# Substitutions in a designed minibinder against the *Borrelia* regulator BosR

## The starting design and how it sat

The target was BosR, the oxidative stress regulator protein of *Borrelia*, and the binder was a small helical protein of 78 residues. Every structure and every verdict on binding reported here was computed, not measured.

Target sequence: MNDNIIDVHSALEKVGITNDPVLLKNLTSELGMKASHSRNRIILYIASNPKEYFTAKEVYNKLIKEIPSLSKATVYNTLNILKERNILKDIKTTDQKETKFYLSLASTIAHFKCNKCNQVHPIQLDDIKDILKDKLGENWETKSIEIIYSGHCNNCYKKDTHNNNNVPDENKEITL

Starting design: SELAEELRAIFADKSYESLKRFFKFYRRIVRKVRNGKLTKEEIEELIRVLEEKGKDESISALMRVLAKAFLSFLRQAQ

Co-folded model of the target and the binder:
């Protein structure tokens, strides 16, 4: 069979994450939470998953296979503690039905929220932080900046244009 | 030292890769401590870096907490 059967331990080794119980105990202590098997596995899953966005459902569905007693409430509560400690941030889809979490490593984060498919896409903005701070002025201490674009993603925009007229993708201009 | 400079570079890296680099470095240090391959001076230098980074508001809250967790390990190993 293919690599789809790689367990969590193997995935942690591939990205260099250690399953060290002492580090996890010290980490959870610094976060003000009691260590547990379930919380340790949630933290390890987050650390091993390089995706910029994930949902509580994705974490639960992955870990329930290994921890049959895991509750959805435990997953959600652990993610919210990490959010309260500024380890994670969240963003809701345009329809407000889904909360996506991401690791808070950068001081400036940009997102594109699609109004049609409700997906959220990470957007890389280089060298914008100083410009935005300058516009804000000197009476404030900025800790982080979050930028949200709203509209239609490339996939949704192309589908609408393509379905209407069968125009080649390279030349899909709106006729005025 | 070379280890301390590497650790400082990990905390200076604001990208996602810094998290991967941190855990790899931590694992190397744990092995060296367990095998007796670090001098007392090397451990003390790493402790000083971690004490500084645990209080450094210019880095992310995640990296500050990781610094404190790593610091606790090294203090327990002395």

In the predicted complex, the binder used two helices and the loops leading into them. Tyr16, in the loop before helix 2, lay against the target's Pro50 and Leu105. On helix 2, Phe23 covered the target's Ile17 and Leu23, Tyr26 hydrogen-bonded to the target's Asp20, and Arg27 formed a salt bridge with the target's Glu13. In the loop before helix 4, Glu57 paired with the target's Lys143 and Ser60 touched its Leu105. Helix 4 ran along the target's Asn26, Leu27, Glu30 and Leu31, with Leu62 reaching Ile87 and Leu105. The site was therefore largely apolar, with charged and polar groups around it. The starting design served as the first current lead.

## Tyr16→Leu with Phe23→Tyr

This variant changed the loop residue Tyr16, which rested on the target's Pro50 and Leu105, and the helix 2 residue Phe23, which covered the target's Ile17 and Leu23. Together, the substitutions were predicted to weaken binding to the target, and the starting design remained the current lead. Leu16 kept Leu105 but exchanged Pro50 for the target's Leu103, while Tyr23 kept only Leu23. Tyrosine's added hydroxyl may have suited this apolar contact less well than phenylalanine.

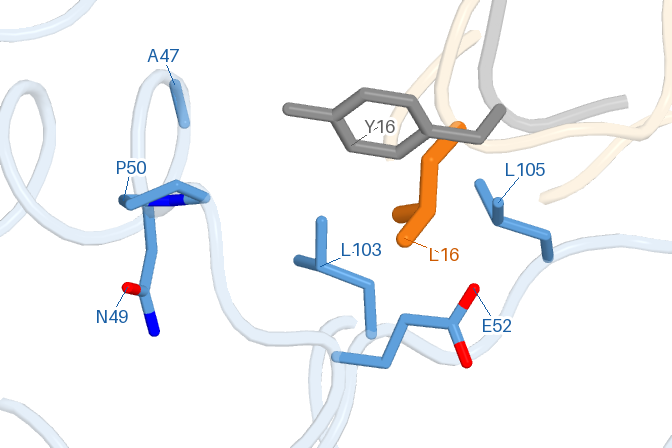
Close-up of Tyr16→Leu, with the old side chain in gray, the new one in orange and the target's residues, including Pro50, Leu103 and Leu105, in blue. The close-ups each come from a single predicted structure, whose polar contacts are dashed; only those that persist from model to model count as bonds in the text.

## Arg27→Met with Val65→Phe

Arg27, on helix 2, formed the salt bridge with the target's Glu13 and touched Thr18. Val65, on helix 4, sat against the target's Leu27 and Leu31. With both substitutions, the binder was predicted to bind the target less avidly, so the lead did not change. Met27 moved to the target's Ile17. Phe65 reached Glu30, Ile43 and Ile87 as well as Leu27 and Leu31, but Phe23 lost the target's Leu23 and Tyr26 lost its packing on Asp20. The bulkier side chain at position 65 may have disturbed these neighbors.

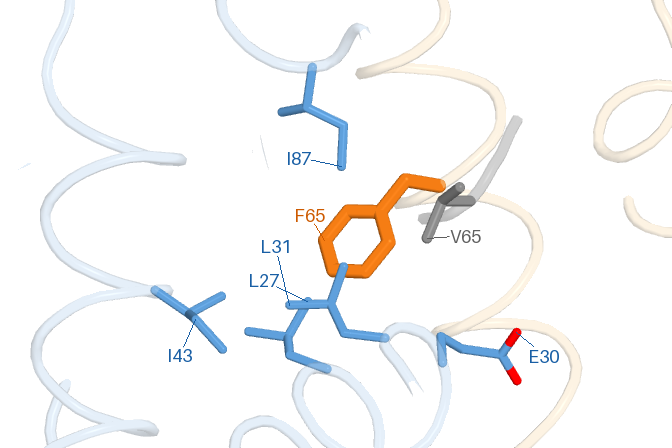
Close-up of Val65→Phe beside the target's Leu27, Glu30, Leu31, Ile43 and Ile87.

## Lys24→Ile with Lys68→Val

Lys24, on helix 2, made only marginal contact with the target's Gly16. Lys68, on helix 4, lay against the target's Glu30. The predicted binding outlook for the pair was strongly negative, and the starting design was retained. The model did not settle on a trustworthy placement, so no new contacts could be read. One plausible factor is the loss of a positive charge beside Glu30, although the two changes were not separated.

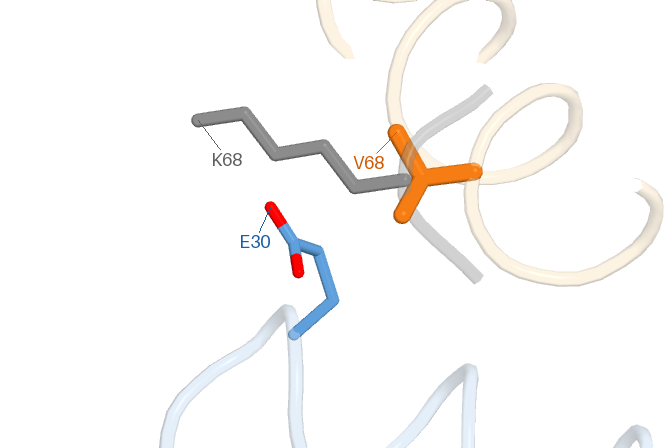
Close-up of Lys68→Val beside the target's Glu30.

## Phe23→Tyr, Tyr26→Val, Lys68→His and Ala69→Gln

On helix 2, this variant altered Phe23, over the target's Ile17 and Leu23, and Tyr26, which hydrogen-bonded to Asp20 and also touched Thr18 and Leu23. On helix 4, it altered Lys68, beside the target's Glu30, and Ala69, which packed on Asn26 and Leu27 while its backbone hydrogen-bonded to Asn26. The predicted call was a large reduction in binding, and the lead stood. The binder's placement was again unreliable, leaving the new contacts unknown. Valine cannot replace tyrosine's side-chain hydrogen bond to Asp20, which may have contributed.

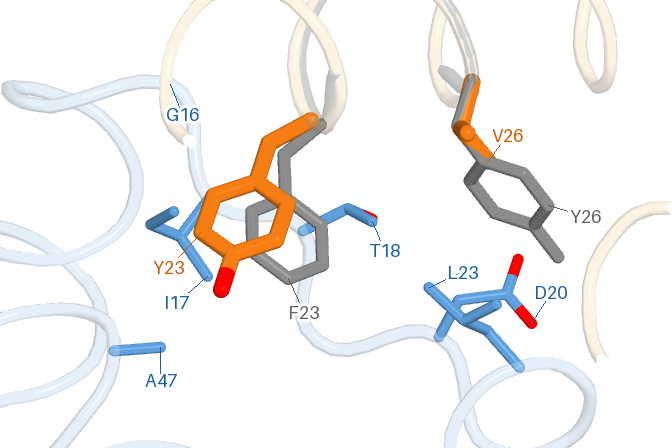
Close-up of Phe23→Tyr and Tyr26→Val, with the variant laid onto the earlier design's pose, near the target's Ile17, Thr18, Asp20 and Leu23.

## Ala61→Thr, Leu62→Val, Leu66→Val and Ala69→Trp

All four positions were on helix 4. Ala61 touched the target's Asn86, Leu62 touched Ile87 and Leu105, Leu66 only grazed Leu27, and Ala69 held Asn26 and Leu27. With these substitutions installed, the binder was predicted to prove inferior, and it was not carried forward. The pose shifted. Thr61 met the target's Ile87, Val62 kept its partners, Val66 had no lasting contact, and Trp69 covered Ile17 and Leu27 but not Asn26. Elsewhere, Tyr16 lost Pro50 and Leu105, and Phe23 lost Leu23. Replacing small alanine with bulky tryptophan may have helped displace the helix.

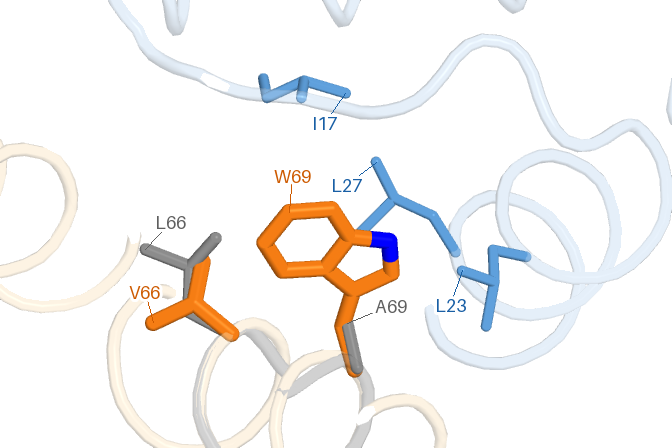
Close-up of Ala69→Trp and Leu66→Val, with the old binder laid onto the new pose, near the target's Ile17, Leu23 and Leu27.

## Phe23→Ile with Leu62→Ile

Phe23, on helix 2, covered the target's Ile17 and Leu23, while Leu62, on helix 4, covered Ile87 and Leu105. These paired substitutions in the binder were predicted to weaken binding to the target, and the starting design continued as the lead. Ile23 kept Ile17 but lost Leu23, and Ile62 kept Ile87 but lost Leu105. At position 23, isoleucine is smaller than phenylalanine and probably covered less of the apolar surface.

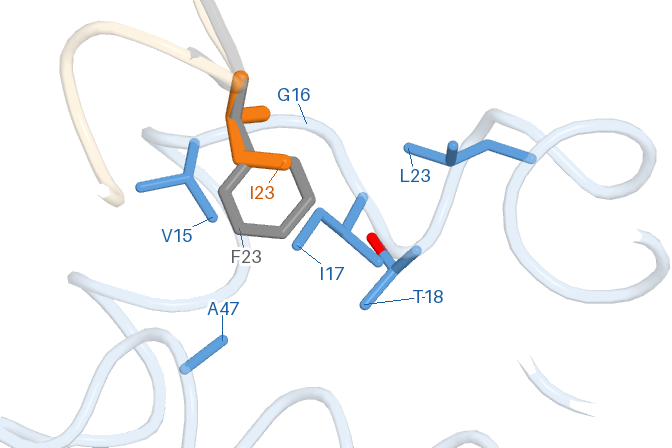
Close-up of Phe23→Ile near the target's Ile17, Leu23 and Ala47.

## Ser18→Val, Lys20→Arg, Ser60→Pro and Phe73→Ile

On helix 2, Ser18 had no steady target contact and Lys20 only brushed the target's Lys14 and Gly16. Ser60, in the loop before helix 4, touched Leu105, and Phe73, on helix 4, was at the margin of Val22 and Asn26. Together, the four substitutions were predicted to strengthen binding to the target, and this variant became the current lead. Ile73 packed on the target's Val22, Leu23 and Asn26, and Arg20 on Val15. Pro60 kept Leu105, and Val18 still had no steady contact. Ala69 lost its backbone hydrogen bond to Asn26, and Ser72 lost its packing there. Isoleucine's apolar fit against Val22 and Leu23 may have helped, but the gain cannot be assigned to one change.

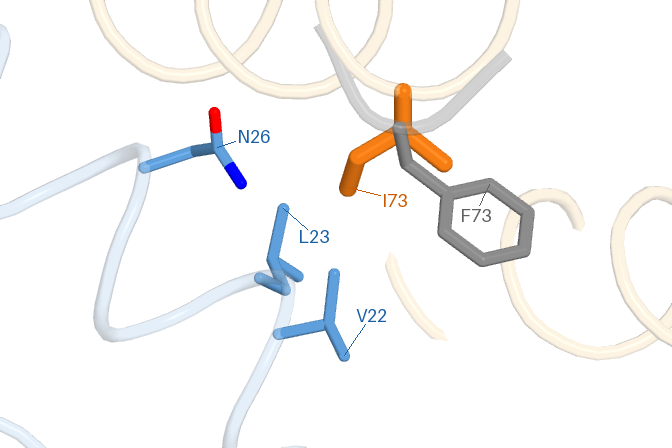
Close-up of Phe73→Ile beside the target's Val22, Leu23 and Asn26.

## Leu19→Ala with Ala61→Val

Leu19, on helix 2, packed on the target's Leu105, and Ala61, on helix 4, on Asn86. With both replaced, the binder was predicted to bind less avidly than the current lead, which was kept. The pose shifted: Ala19 met the target's Ala47 instead of Leu105, and Val61 added Ile87 to Asn86. Tyr16 exchanged Pro50 and Lys51 for Glu52, Phe23 gained Leu44 and Ala47, and Ala69 lost Leu27. Alanine's smaller side chain may explain the lost contact with Leu105.

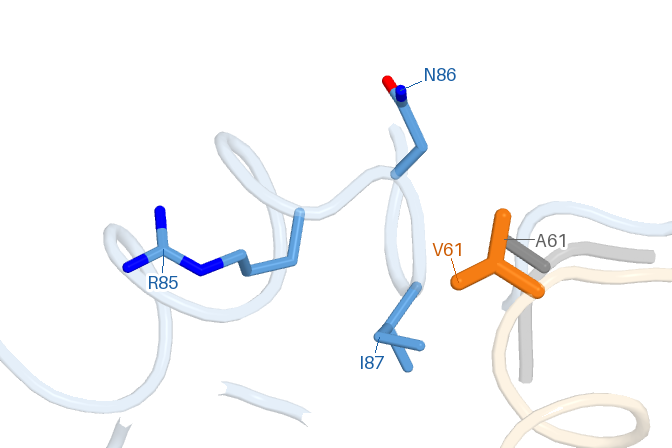
Close-up of Ala61→Val near the target's Arg85, Asn86 and Ile87.

## Phe23→Ser with Ala69→Phe

Phe23 still covered the target's Ile17 and Leu23 from helix 2, and Ala69 still packed on Asn26 and Leu27 from helix 4. The predicted binding outlook was strongly negative, and the lead was unchanged. No dependable placement emerged from which to read new contacts. Serine is small and polar, so it would be expected to cover the apolar patch at position 23 poorly.

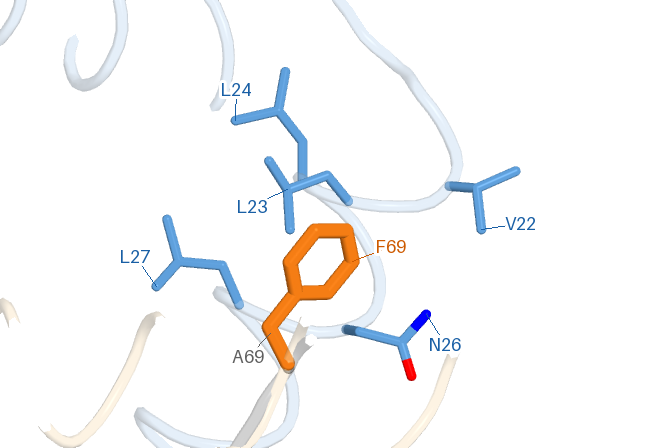
Close-up of Ala69→Phe, with the variant laid onto the earlier design's pose, near the target's Val22, Leu23, Asn26 and Leu27.

## Leu19→Trp, Glu57→Val, Ala61→Arg and Leu62→Glu

Leu19, on helix 2, lay on the target's Leu105, and Glu57, in the loop before helix 4, only grazed Lys143. On helix 4, Ala61 touched Asn86 and Leu62 touched Ile87. The predicted call was again a large reduction in binding, and the lead was retained. The model gave no reliable pose, so the new contacts remained unknown. Placing a charged glutamate where leucine had met apolar Ile87 was probably unfavorable, although any of the four changes could have contributed.

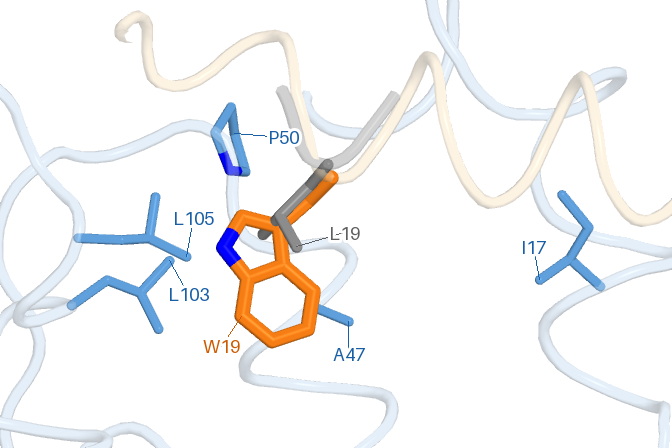
Close-up of Leu19→Trp near the target's Ile17, Ala47, Pro50, Leu103 and Leu105.

## Arg20→Asn with Phe70→Trp

Arg20, on helix 2, packed on the target's Val15, and Phe70, on helix 4, only grazed Leu23. With both substitutions installed, the binder was predicted to prove roughly equivalent to the current lead, which was kept. Asn20 still packed on Val15, Trp70 still only grazed Leu23, and Ala69 regained its backbone hydrogen bond to Asn26. The nearly unchanged contacts at both positions are consistent with this result.

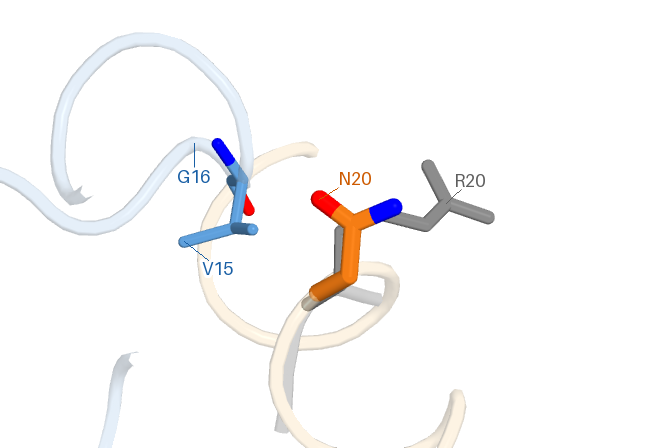
Close-up of Arg20→Asn beside the target's Val15 and Gly16.

## Arg20→His, Tyr26→Asp, Pro60→Leu and Val65→Ile

On helix 2, Arg20 packed on the target's Val15, and Tyr26 hydrogen-bonded to Asp20 while also touching Leu23. Pro60, in the loop before helix 4, met Leu105, and Val65, on helix 4, met Leu27 and Leu31. This fourfold change in the binder was predicted to weaken binding greatly, and it was set aside. The pose was too uncertain to reveal new contacts. Aspartate at position 26 would place a negative charge near the target's negatively charged Asp20, a likely but unisolated penalty.

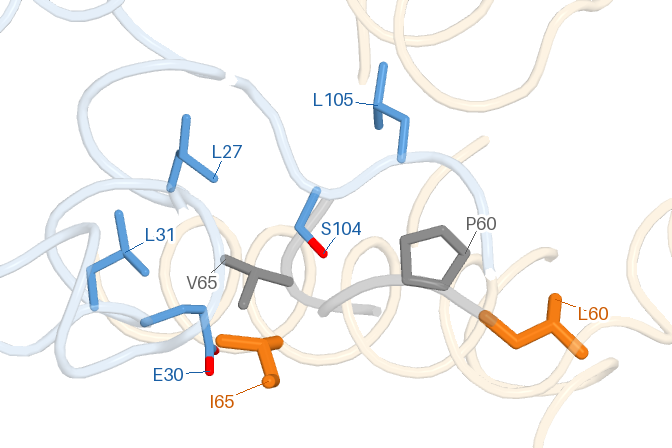
Close-up of Val65→Ile and Pro60→Leu, with the variant laid onto the earlier design's pose, near the target's Leu27, Glu30, Leu31 and Leu105.

## Lys24→Arg with Ser72→Thr

Lys24, on helix 2, had no steady target contact. Ser72, on helix 4, was at the margin of the target's Asn26 and Glu30. The pair was predicted to strengthen binding to the target, and this variant became the current lead. Arg24 still had no steady contact, whereas Thr72 packed on Asn26. Threonine's extra methyl group may have aided that packing, but the two effects were not separated.

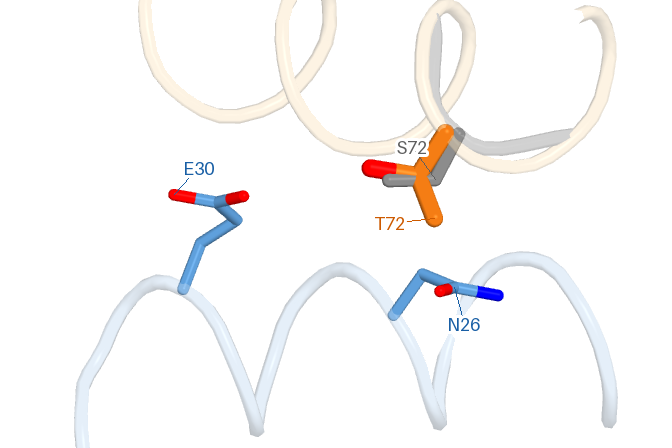
Close-up of Ser72→Thr beside the target's Asn26 and Glu30.

## Tyr16→Leu with Tyr26→Leu

Tyr16, in the loop before helix 2, now touched the target's Pro50, Lys51 and Leu105. Tyr26, on helix 2, hydrogen-bonded to Asp20 and packed on it and Leu23. With both tyrosines replaced, the binder was predicted to bind far less avidly, and the lead stayed in place. The pose shifted. Leu16 lost Lys51, Leu26 kept only Leu23, and Ala69 lost Leu27. Leucine's inability to form a side-chain hydrogen bond with Asp20 is a likely contributor.

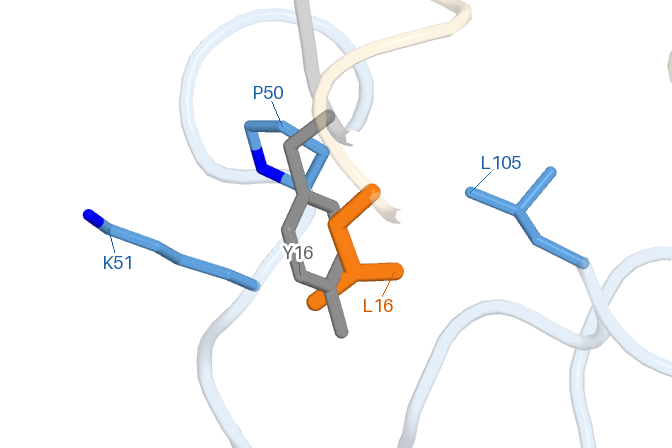
Close-up of Tyr16→Leu beside the target's Pro50, Lys51 and Leu105.

## Tyr16→Trp with Arg20→Leu

The loop residue Tyr16 touched the target's Pro50, Lys51 and Leu105, while Arg20, on helix 2, lay against Gly16. The predicted binding outlook was strongly negative, and the variant was not adopted. Trp16 kept only Leu105, and Leu20 moved to the target's Ala11. Val65 lost Glu30, and Ala69 lost Leu27. Tryptophan may have been too large to sit against Pro50 and Lys51 as tyrosine did.

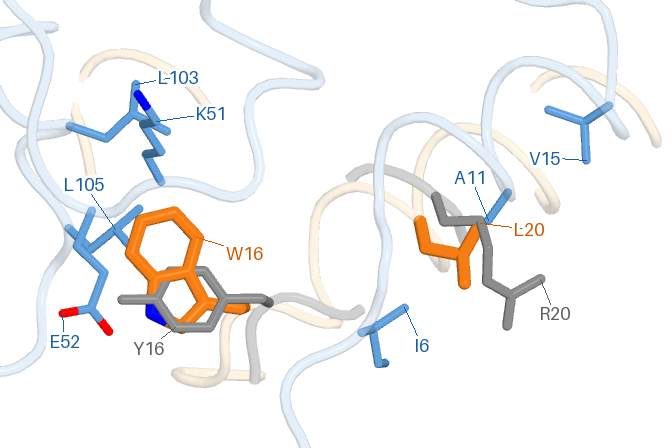
Close-up of Tyr16→Trp and Arg20→Leu near the target's Ala11, Val15, Lys51 and Leu105.

## Leu62→Phe with Leu66→Phe

Both residues faced the target from helix 4, Leu62 against Ile87 and Leu66 against Leu27. The predicted call was reduced binding, and the lead did not change. Phe62 nevertheless reached the target's Leu27, Leu103 and Leu105 as well as Ile87, and Phe66 added Leu23 to Leu27. Leu19 gained Leu105, while Val65 lost Glu30. These contacts do not explain the poorer result.

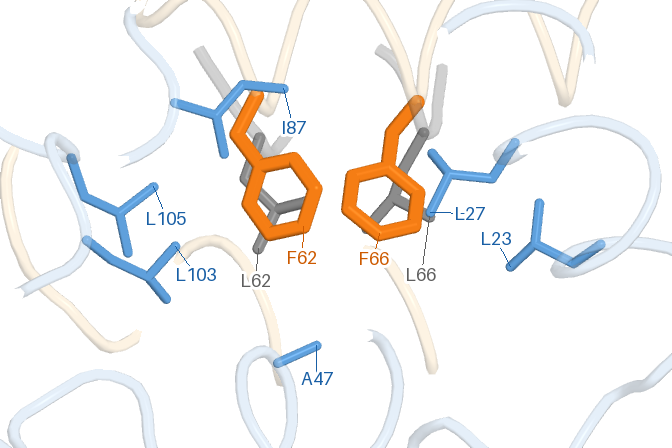
Close-up of Leu62→Phe and Leu66→Phe near the target's Leu23, Leu27, Ile87, Leu103 and Leu105.

## Arg27→Glu with Leu62→Phe

Arg27, on helix 2, now packed on the target's Thr18, and Leu62, on helix 4, on Ile87. With both substitutions installed, the binder was predicted to prove superior, and it became the current lead. Glu27 kept its packing on Thr18 and added a hydrogen bond to it. Phe62 covered the target's Leu27, Ile87 and Leu103. Arg24 gained Gly16, while Tyr16 lost Leu105. Phenylalanine's larger apolar surface may have helped at position 62, but the contribution of each change is unresolved.

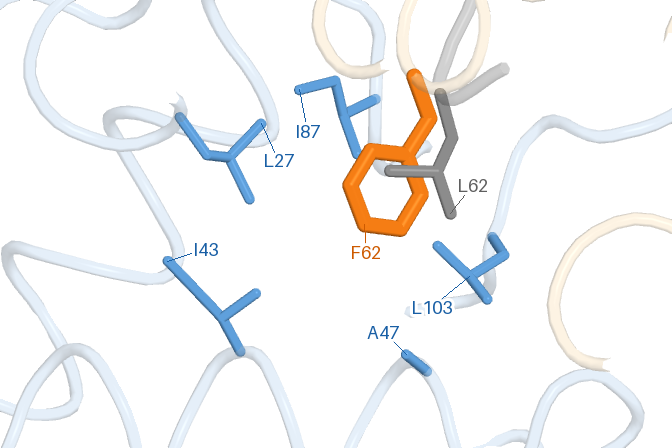
Close-up of Leu62→Phe near the target's Leu27, Ile43, Ala47, Ile87 and Leu103.

## Phe62→Val with Ala69→His

On helix 4, Phe62 covered the target's Leu27, Ile87 and Leu103, and Ala69 packed on Asn26 and Leu27. The two substitutions in the binder were predicted to weaken binding greatly, and the current lead was kept. No trustworthy pose was available to show new contacts. Valine is much smaller than phenylalanine and would be expected to cover less of the apolar surface.

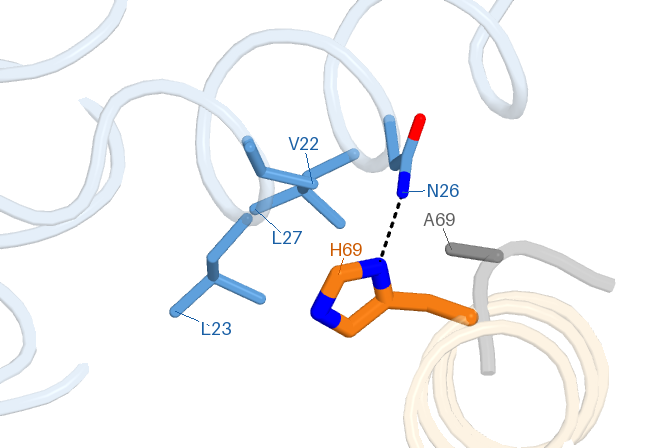
Close-up of Ala69→His near the target's Val22, Leu23, Asn26 and Leu27.

## The overall best design

The best design was the variant that introduced Arg27→Glu and Leu62→Phe. It also carried Ser18→Val, Lys20→Arg, Lys24→Arg, Ser60→Pro, Ser72→Thr and Phe73→Ile, and its predicted binding was far better than that of the starting design.

Final design: SELAEELRAIFADKSYEVLRRFFRFYERIVRKVRNGKLTKEEIEELIRVLEEKGKDESIPAFMRVLAKAFLTILRQAQ

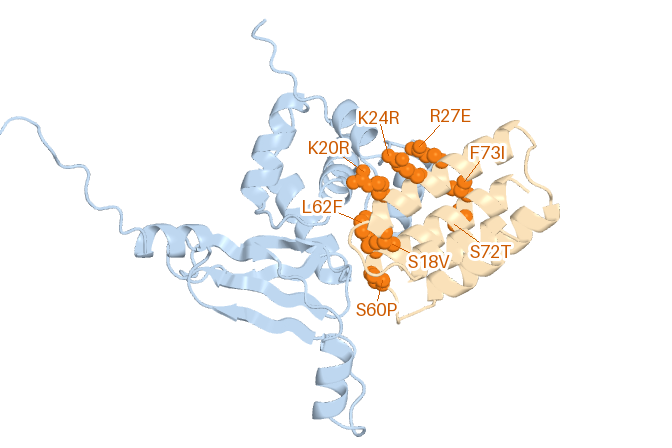
The whole final complex, with the target in pale blue, the binder in pale orange and the side chains that differ from the start shown as orange spheres.

## What this target wants from a binder

The predictions favor an apolar core framed by well-placed polar groups. On helix 2, Phe23 suited the target's Ile17 and Leu23; tyrosine, isoleucine and serine all appeared in poorer variants. Leu19 covered the target's Ala47 and Leu105, and neither alanine nor tryptophan appeared in an improvement. On helix 4, position 62 called for an apolar side chain. Phenylalanine featured in the best design but also in a poorer variant, so its benefit depends on context or remains unproven.

Tyrosine was favored at positions 16 and 26, where it met Pro50 and Lys51 and hydrogen-bonded to Asp20, respectively. Lys68 was best left beside the target's Glu30, and glutamate at position 27 was compatible with Thr18. Position 20 seemed more tolerant: asparagine was nearly neutral alongside another change, although histidine and leucine appeared in much poorer variants.

Helix 4 also needed restraint. Ala69 sat close to the target's Asn26 and Leu27, and every larger replacement tried there accompanied a loss. Ala61, Val65 and Leu66 were likewise best left unchanged. Further along, Thr72 and Ile73 belonged to improved variants and packed near Asn26.

The predictions therefore advise against bulk at position 69, polar or undersized residues at position 23, and loss of the tyrosine at position 26. Because every variant combined substitutions, these are patterns rather than isolated effects.